The target is Immunity protein 50, from Streptomycetaceae.

Target sequence: MTPAWAGLVRNLAVLTDFYTSPPPLEPVTVRSLYLDRRGPTLTLRFDLSGFPDRPRPEWEQNGCDMFQCQLQFLAVDDFLLRGWHPPVTGSLDIEPTEERRVLVRLGAGGTRLTFSSSDSLTVGKMSAYRSSADGTDRGHHYYVGKVDQMRYDVLPDLGEKTFYGRV

Starting minibinder: MIVMEGPGTRLVRSRDPDIYLLIHDDRPDDVVTLGPGQYDDPDIRVTFDPETNTLRVRFSERLRRRYR

The two are predicted to dock like this:
């Protein structure tokens, strides 16, 4: 069964290369957000709830068990962030509100994120990595994009606009 | 430089003039990065309520109409 959020993704094929069916966003582990005046756009970077069922052999050979993606939202407004303490694990709710708009909500513990956006979503950079006991994603990432794999082996500093704000 | 301050939370301007950091006192390495031009752009309204530890950002219709 295809989750509703997948129907909003303009470049869904990038996910279905690795997933027979993209997982629901219950839960995701959100690790960063980047709000950019151009669009305006919000890029969320999070771990998906399940590892791909069609992974690259390299990912399995290196013990990868986590898959992370960026999801870009366009024409963002009414951004509200309370108590940001990443990583935040919870359900990312995307609810239609009016023609071609959605209300996006994430709430877990003391963190609340809400904003409105276009219902046209874009998947950005994706990577596989090996989970660690401390729950961080600081180790080596195997990026889906060949250019990204050549440029990055770990997550770059959060100030890197090209990585975090790009889709 | 501290721009706004609330219970357990600070909003700080980074060395990059286009970037602000929202820093939590009990987890100072876990920060929210706010991108370029958000605080100095007349099309962008940013407010921080320290009592509720809440950051709000509103964008003008002009800005939203420029991109699809």
């Amino acid at each position: 069964m295809t989750p509703a959020w997948a129907g909003l993704v303009r470049n869904l094929a990038v996910l279905t290369d690795f997933y027979t069916s993209p997982p629901p966003l219950e839960p995701v582990t959100v690790r960063s957000l980047y709000l950019d005046r151009r669009g305006p756009t919000l890029t969320l970077r999070f771990d998906l709830s399940g590892f791909p069922d069609r992974p690259r052999p390299e990912w399995e050979q290196n013990g990868c068990d986590m898959f992370q993606c960026q999801l870009q939202f366009l024409a963002v407004d009414d951004f509200l962030l309370r108590g940001w303490h990443p990583p935040v694990t919870g359900s990312l709710d995307i609810e239609p509100t009016e023609e071609r708009r959605v209300l996006v909500r994430l709430g877990a513990g003391g963190t609340r994120l809400t904003f409105s956006s276009s219902d046209s979503l874009t998947v950005g950079k994706m990577s596989a990595y090996r989970s660690s006991a401390d729950g961080t994603d600081r180790g080596h990432h195997y990026y889906v994009g060949k250019v990204d794999q050549m440029r990055y082996d770990v997550l770059p500093d959060l100030g890197e606009k090209t990585f975090y704000g790009r889709v | 430089m501290i721009v706004m301050e609330g219970p357990g939370t600070r909003l700080v301007r980074s060395r990059d003039p286009d970037i602000y950091l929202l820093i939590h006192d009990d987890r100072p390495d876990d920060v929210v990065t706010l991108g370029p031009g958000q605080y100095d752009d007349p099309d962008i309204r940013v407010t921080f309520d320290p009592e509720t530890n809440t950051l709000r950002v509103r964008f003008s219709e002009r800005l939203r109409r420029r991109y699809r």

Every structure and outcome here comes from prediction, and no affinity has been measured.

## Step 1: Q38I and N53Q

What do the binder replacements Q38I and N53Q mean for binding?

Result: Essentially unaltered predicted binding.

In a binder loop, I38 reaches the target's L35, D36 and R37, where Q38 has no stable contact. Q53 keeps the backbone hydrogen bond to target G83 and adds a hydrogen bond to H85. The extra contacts bring no clear gain, so the starting sequence remains the working design.

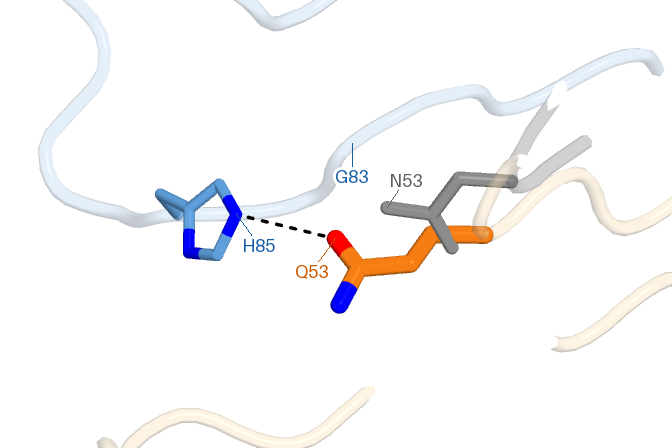
N53Q beside target G83 and H85, with the old side chain gray, the new one orange and target residues blue. Throughout, dashed lines are the polar contacts of just the one model drawn; a bond that most other predictions lack is treated as absent in the text.

## Step 2: L55G and R56H

Do L55G and R56H weaken or strengthen the grip?

Result: They weaken the predicted grip and are dropped.

L55 lies against target F79 and pairs its backbone with L81, while R56 rests on target L80. The variant cannot be placed reliably. Glycine removes a hydrophobic side chain and may loosen this strand, though R56H could also contribute.

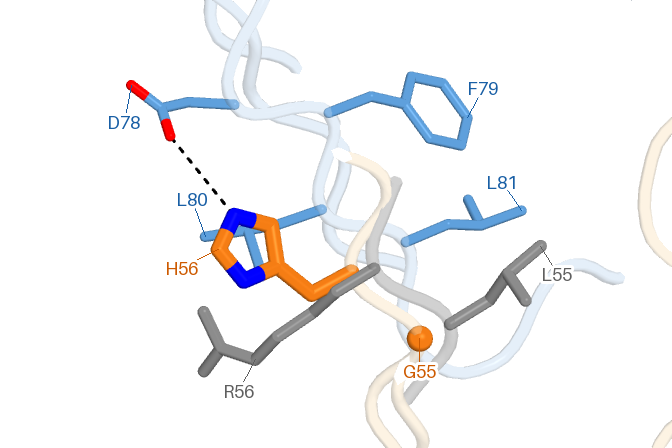
L55G and R56H near target D78, F79, L80 and L81.

## Step 3: T54N and L63F

What's the verdict on T54N and L63F?

Result: Unfavorable, with weaker predicted binding.

Strand residue T54 meets target L80, and helix residue L63 meets target R37 and P40. The variant's binding mode is uncertain. Asparagine may suit the strand less well, or phenylalanine may crowd the helix contact. Neither is kept.

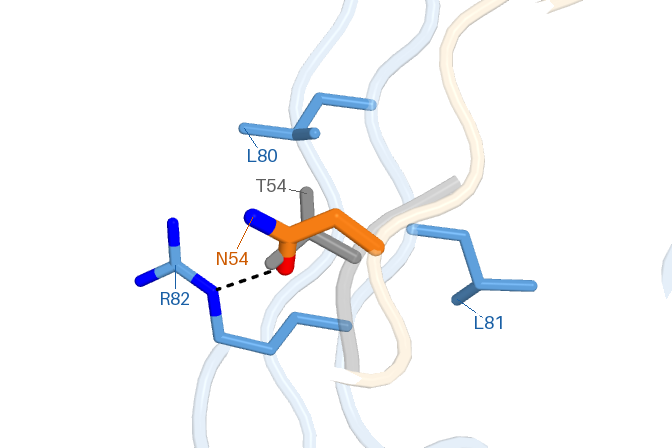
T54N beside target L80, L81 and R82.

## Step 4: V57K and R64L

Good or bad for binding: V57K and R64L?

Result: Very bad, by prediction, and both are discarded.

V57 sits against target L35 and F79, pairing backbones with F79, and R64 forms a salt bridge with target D77. No dependable complex emerges for the variant. A charge among hydrophobic side chains is a plausible cause, but its effect is not isolated.

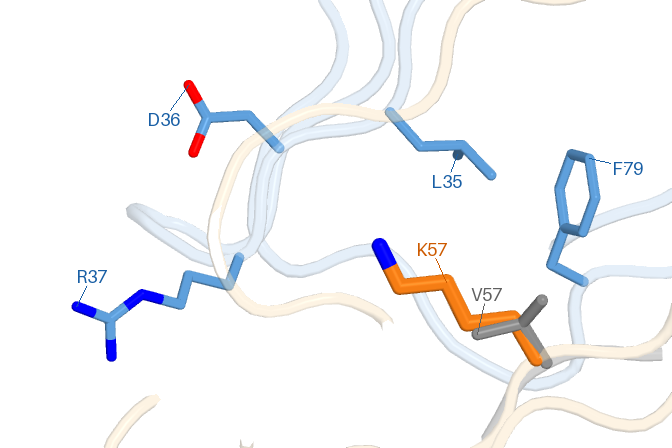
V57K near target L35, D36, R37 and F79.

## Step 5: H24L and F59W

How do H24L and F59W change affinity?

Result: They are expected to lower it.

H24 only grazes target W84, whereas F59 fits against target L35 and P40 and hydrogen-bonds to D77 through its backbone. Tryptophan may be too bulky there, or the histidine may matter; without a trustworthy structure, we cannot tell. The working design stands.

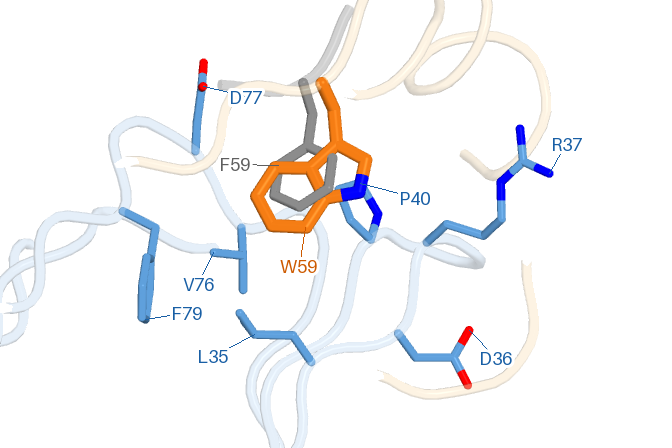
F59W among target L35, P40, V76, D77 and F79.

## Step 6: D41F and R58E

What is the binding consequence of D41F and R58E?

Result: Reduced predicted binding, so neither stays.

D41 forms a salt bridge with target R37, as R58 does with target D78. The variant has no reliable placement, but chemistry suggests that both bridges are lost and that E58 would face a like charge.

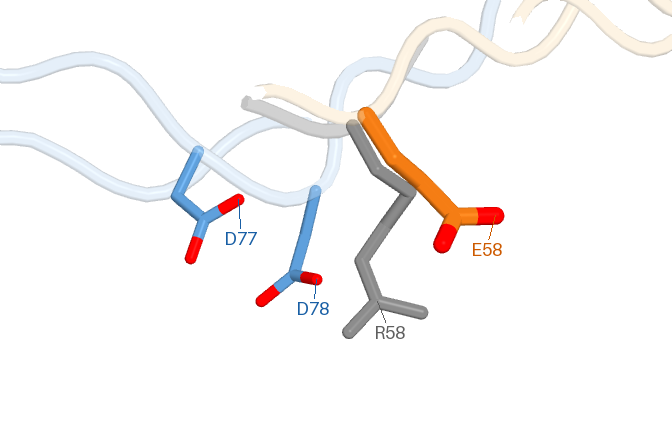
R58E beside target D77 and D78.

## Step 7: D30E and D40N

Do D30E and D40N loosen or tighten the binder's hold?

Result: They tighten the modelled hold, and both enter the working design.

D30 touches target P86, yet E30 has no lasting partner, and neither does D40 or N40. The binder shifts, bringing its M1 onto target W84 and its I2 onto target Y34 and G159, while its I19 and V32 lose contacts. The replaced residues' own contacts do not explain the gain.

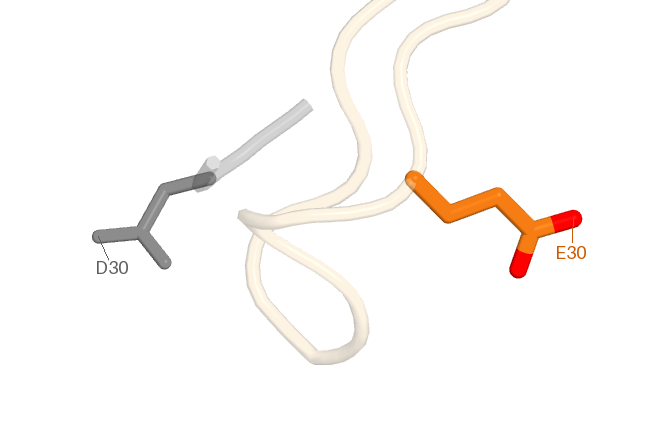
D30E, with the old binder laid onto the new pose and no target residue near enough to draw.

## Step 8: D41E and F59K

What's the verdict on D41E and F59K?

Result: Unfavorable, with far weaker predicted binding.

D41 now only brushes target R37, while F59 nestles among target L35, R37, P40 and D77. The variant's position is unresolved. Lysine may fit poorly in this partly hydrophobic spot beside an arginine, although D41E could share the blame. Both are dropped.

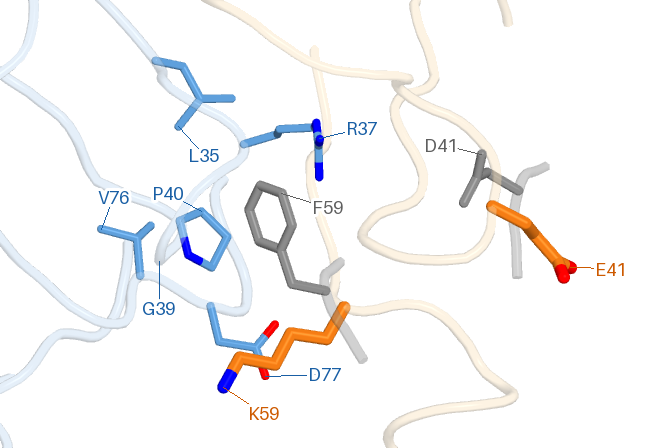
D41E and F59K near target L35, R37, P40 and D77.

## Step 9: T33V and Q38M

Good or bad for binding: T33V and Q38M?

Result: Very good, by prediction, and both join the working design.

Neither old residue holds a consistent contact at this point. Now V33 makes backbone hydrogen bonds with target L33 and L35 and leans on Y34, while M38 lies along target L35, D36 and R37. The binder shifts again: its L22 and H24 settle on target W84, and its M1 and I2 let go.

Valine favors strands and may steady the pairing, while flexible methionine can follow the neighboring surface. I38 reaches the same residues in step 1 without benefit, so touching them is apparently no guarantee.

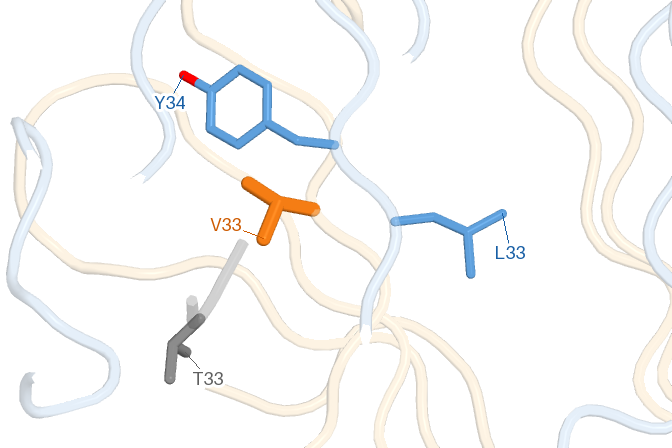
T33V beside target L33 and Y34, with the old binder laid onto the new pose.

## Step 10: H24Y and M38T

How do H24Y and M38T change affinity?

Result: Predicted affinity falls sharply, and neither is kept.

H24 touches target W84, H85 and P86, hydrogen-bonding to H85. Of these, Y24 retains only W84, bonding to its backbone. The shorter T38 loses methionine's contacts with target L35 through R37, and binder L22 and D26 disengage from target W84 and H85 respectively. Losses at both patches probably outweigh new contacts elsewhere.

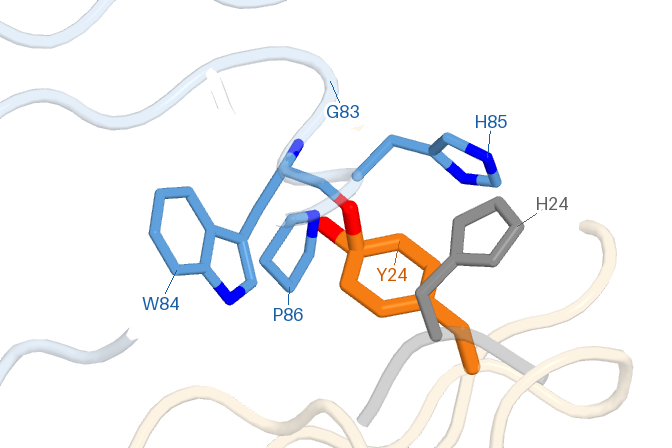
H24Y beside target G83, W84, H85 and P86.

## Step 11: T52E and R64W

What do T52E and R64W do to binding?

Result: Predicted binding is about the same.

Binder position 52 skims target R82 either way. W64 gives up the salt bridge to target D77 but lies against D77 and R101, suggesting that the bridge is replaceable. The working design is unchanged.

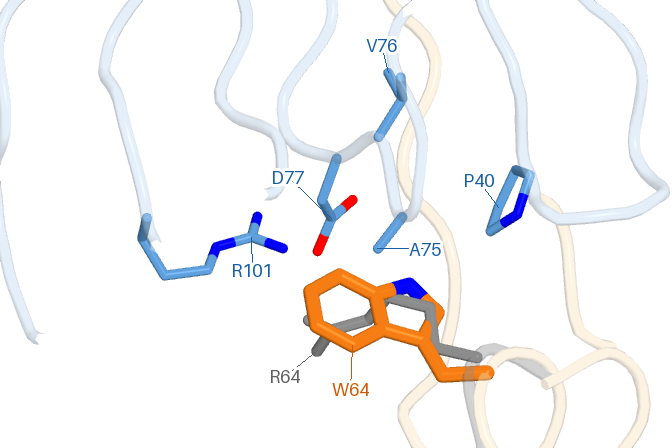
R64W near target P40, D77 and R101.

## Step 12: V32I and Y67F

Do V32I and Y67F weaken or strengthen the grip?

Result: Neither; the modelled grip is essentially unchanged.

I32 keeps valine's contacts with target L33 and W84 and adds L81. F67 covers target R38 and G39 as tyrosine does, so the hydroxyl seems dispensable. Neither replacement is adopted.

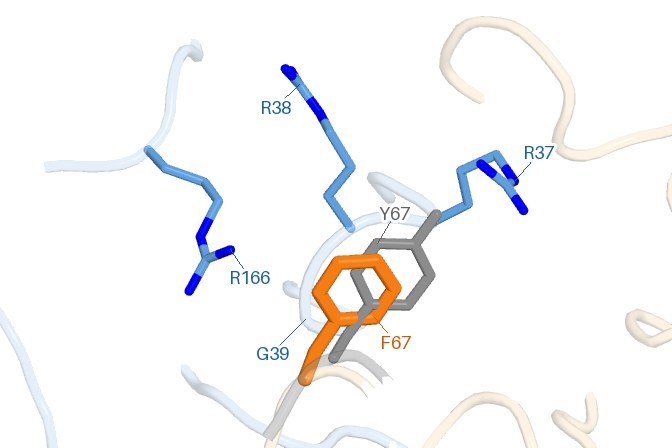
Y67F near target R37, R38, G39 and R166.

## Step 13: I19W and P36W

What's the verdict on I19W and P36W?

Result: Neutral, with similar predicted binding.

W19 retains target K161 and adds Y34, and W36 presses on target R37, which proline scarcely reaches. Contacts elsewhere come and go, with binder I44 leaving target R37. The larger loop residues appear to redistribute contact, and are not kept.

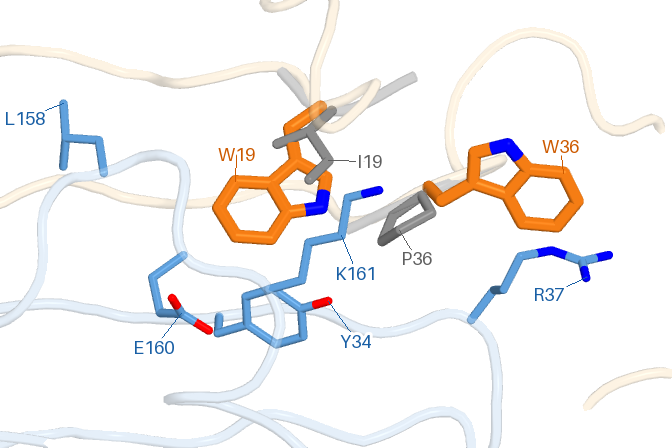
I19W and P36W near target Y34, R37, L158 and K161.

## Step 14: D29E and R58K

Good or bad for binding: D29E and R58K?

Result: Neither, according to the prediction.

Both preserve charge and a salt bridge, E29 with target R138 and K58 with target D78. Charge may matter more here than exact shape. The working design stays as it is.

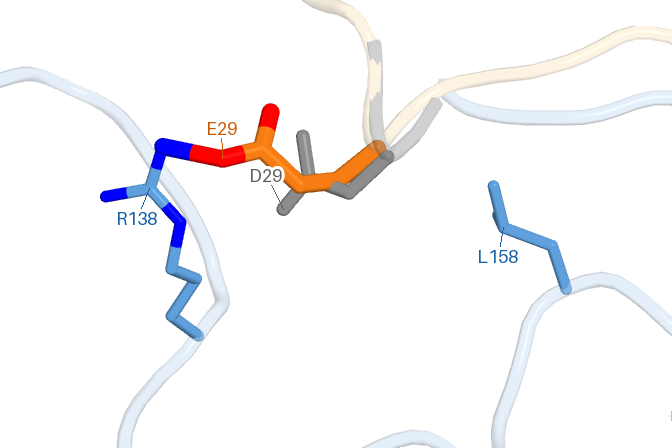
D29E near target R138 and L158.

## Step 15: S14P and L34A

How do S14P and L34A change affinity?

Result: They are expected to lower it greatly, and are discarded.

L34 rests against target L35, which A34 hardly reaches. Binder I19 also loses target K161, and binder D26 loses target H85. Reduced hydrophobic packing is a likely cause. Position 14 has no persistent contact before or after, but proline could distort its loop.

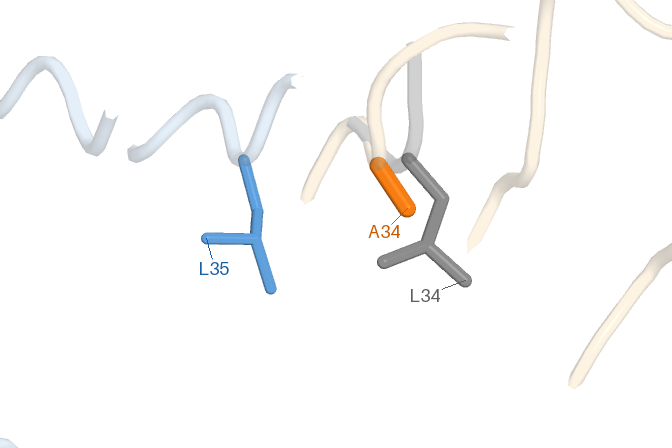
L34A beside target L35.

## Step 16: F59V and R64V

What is the binding consequence of F59V and R64V?

Result: Essentially unaltered predicted binding, and neither is carried forward.

V59 loses target V76 but still touches P40 and D77, keeping its backbone hydrogen bond. V64 loses the salt bridge and nearly all contact with target D77. Neither the aromatic ring nor this bridge appears essential in the working design.

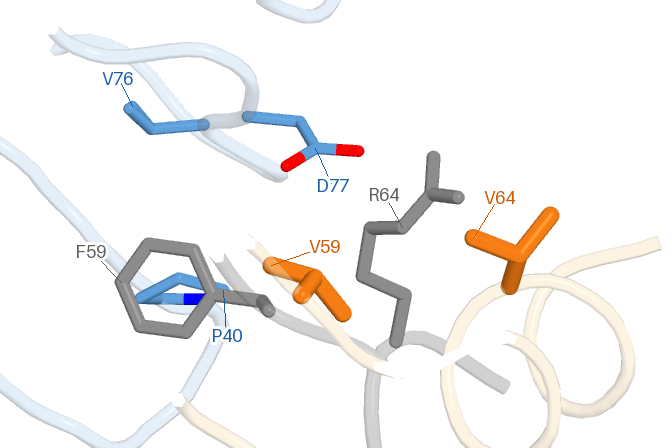
F59V and R64V near target P40, V76 and D77.

## What the target wants

The best design overall carries D30E, T33V, Q38M and D40N, and its predicted binding is far better than the starting design's.

Final sequence: MIVMEGPGTRLVRSRDPDIYLLIHDDRPDEVVVLGPGMYNDPDIRVTFDPETNTLRVRFSERLRRRYR

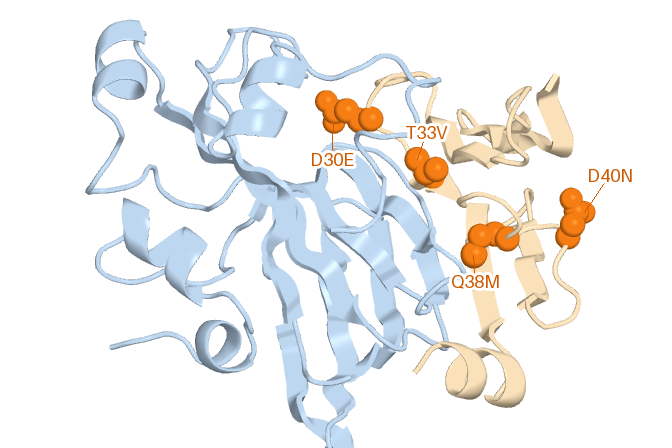
The final complex, with the target pale blue, the binder pale orange and side chains that differ from the start as orange spheres.

The predictions favor backbone pairing along two stretches: binder residues 31 to 35 with target L33 and L35, and binder residues 53 to 57 with target F79, L81 and G83. Hydrophobic side chains accompany that pairing at binder V33, L34, L55 and V57, with M38 alongside. The largest gain comes from V33 and M38 together.

Around this core, the favored binder has H24 against target W84 through P86, a positive residue at 58 facing target D78, and a nonpolar residue at 59, where phenylalanine and valine both serve. Binder position 64 is tolerant, and extra bulk at 19 and 36 brings no clear benefit.

The predictions disfavor shrinking binder L34, M38 or L55, putting lysine at 57 or 59, reversing the charge at 58, replacing H24 with leucine or tyrosine, and enlarging 59 or 63. Each warning comes from paired replacements, so no single change is proven responsible.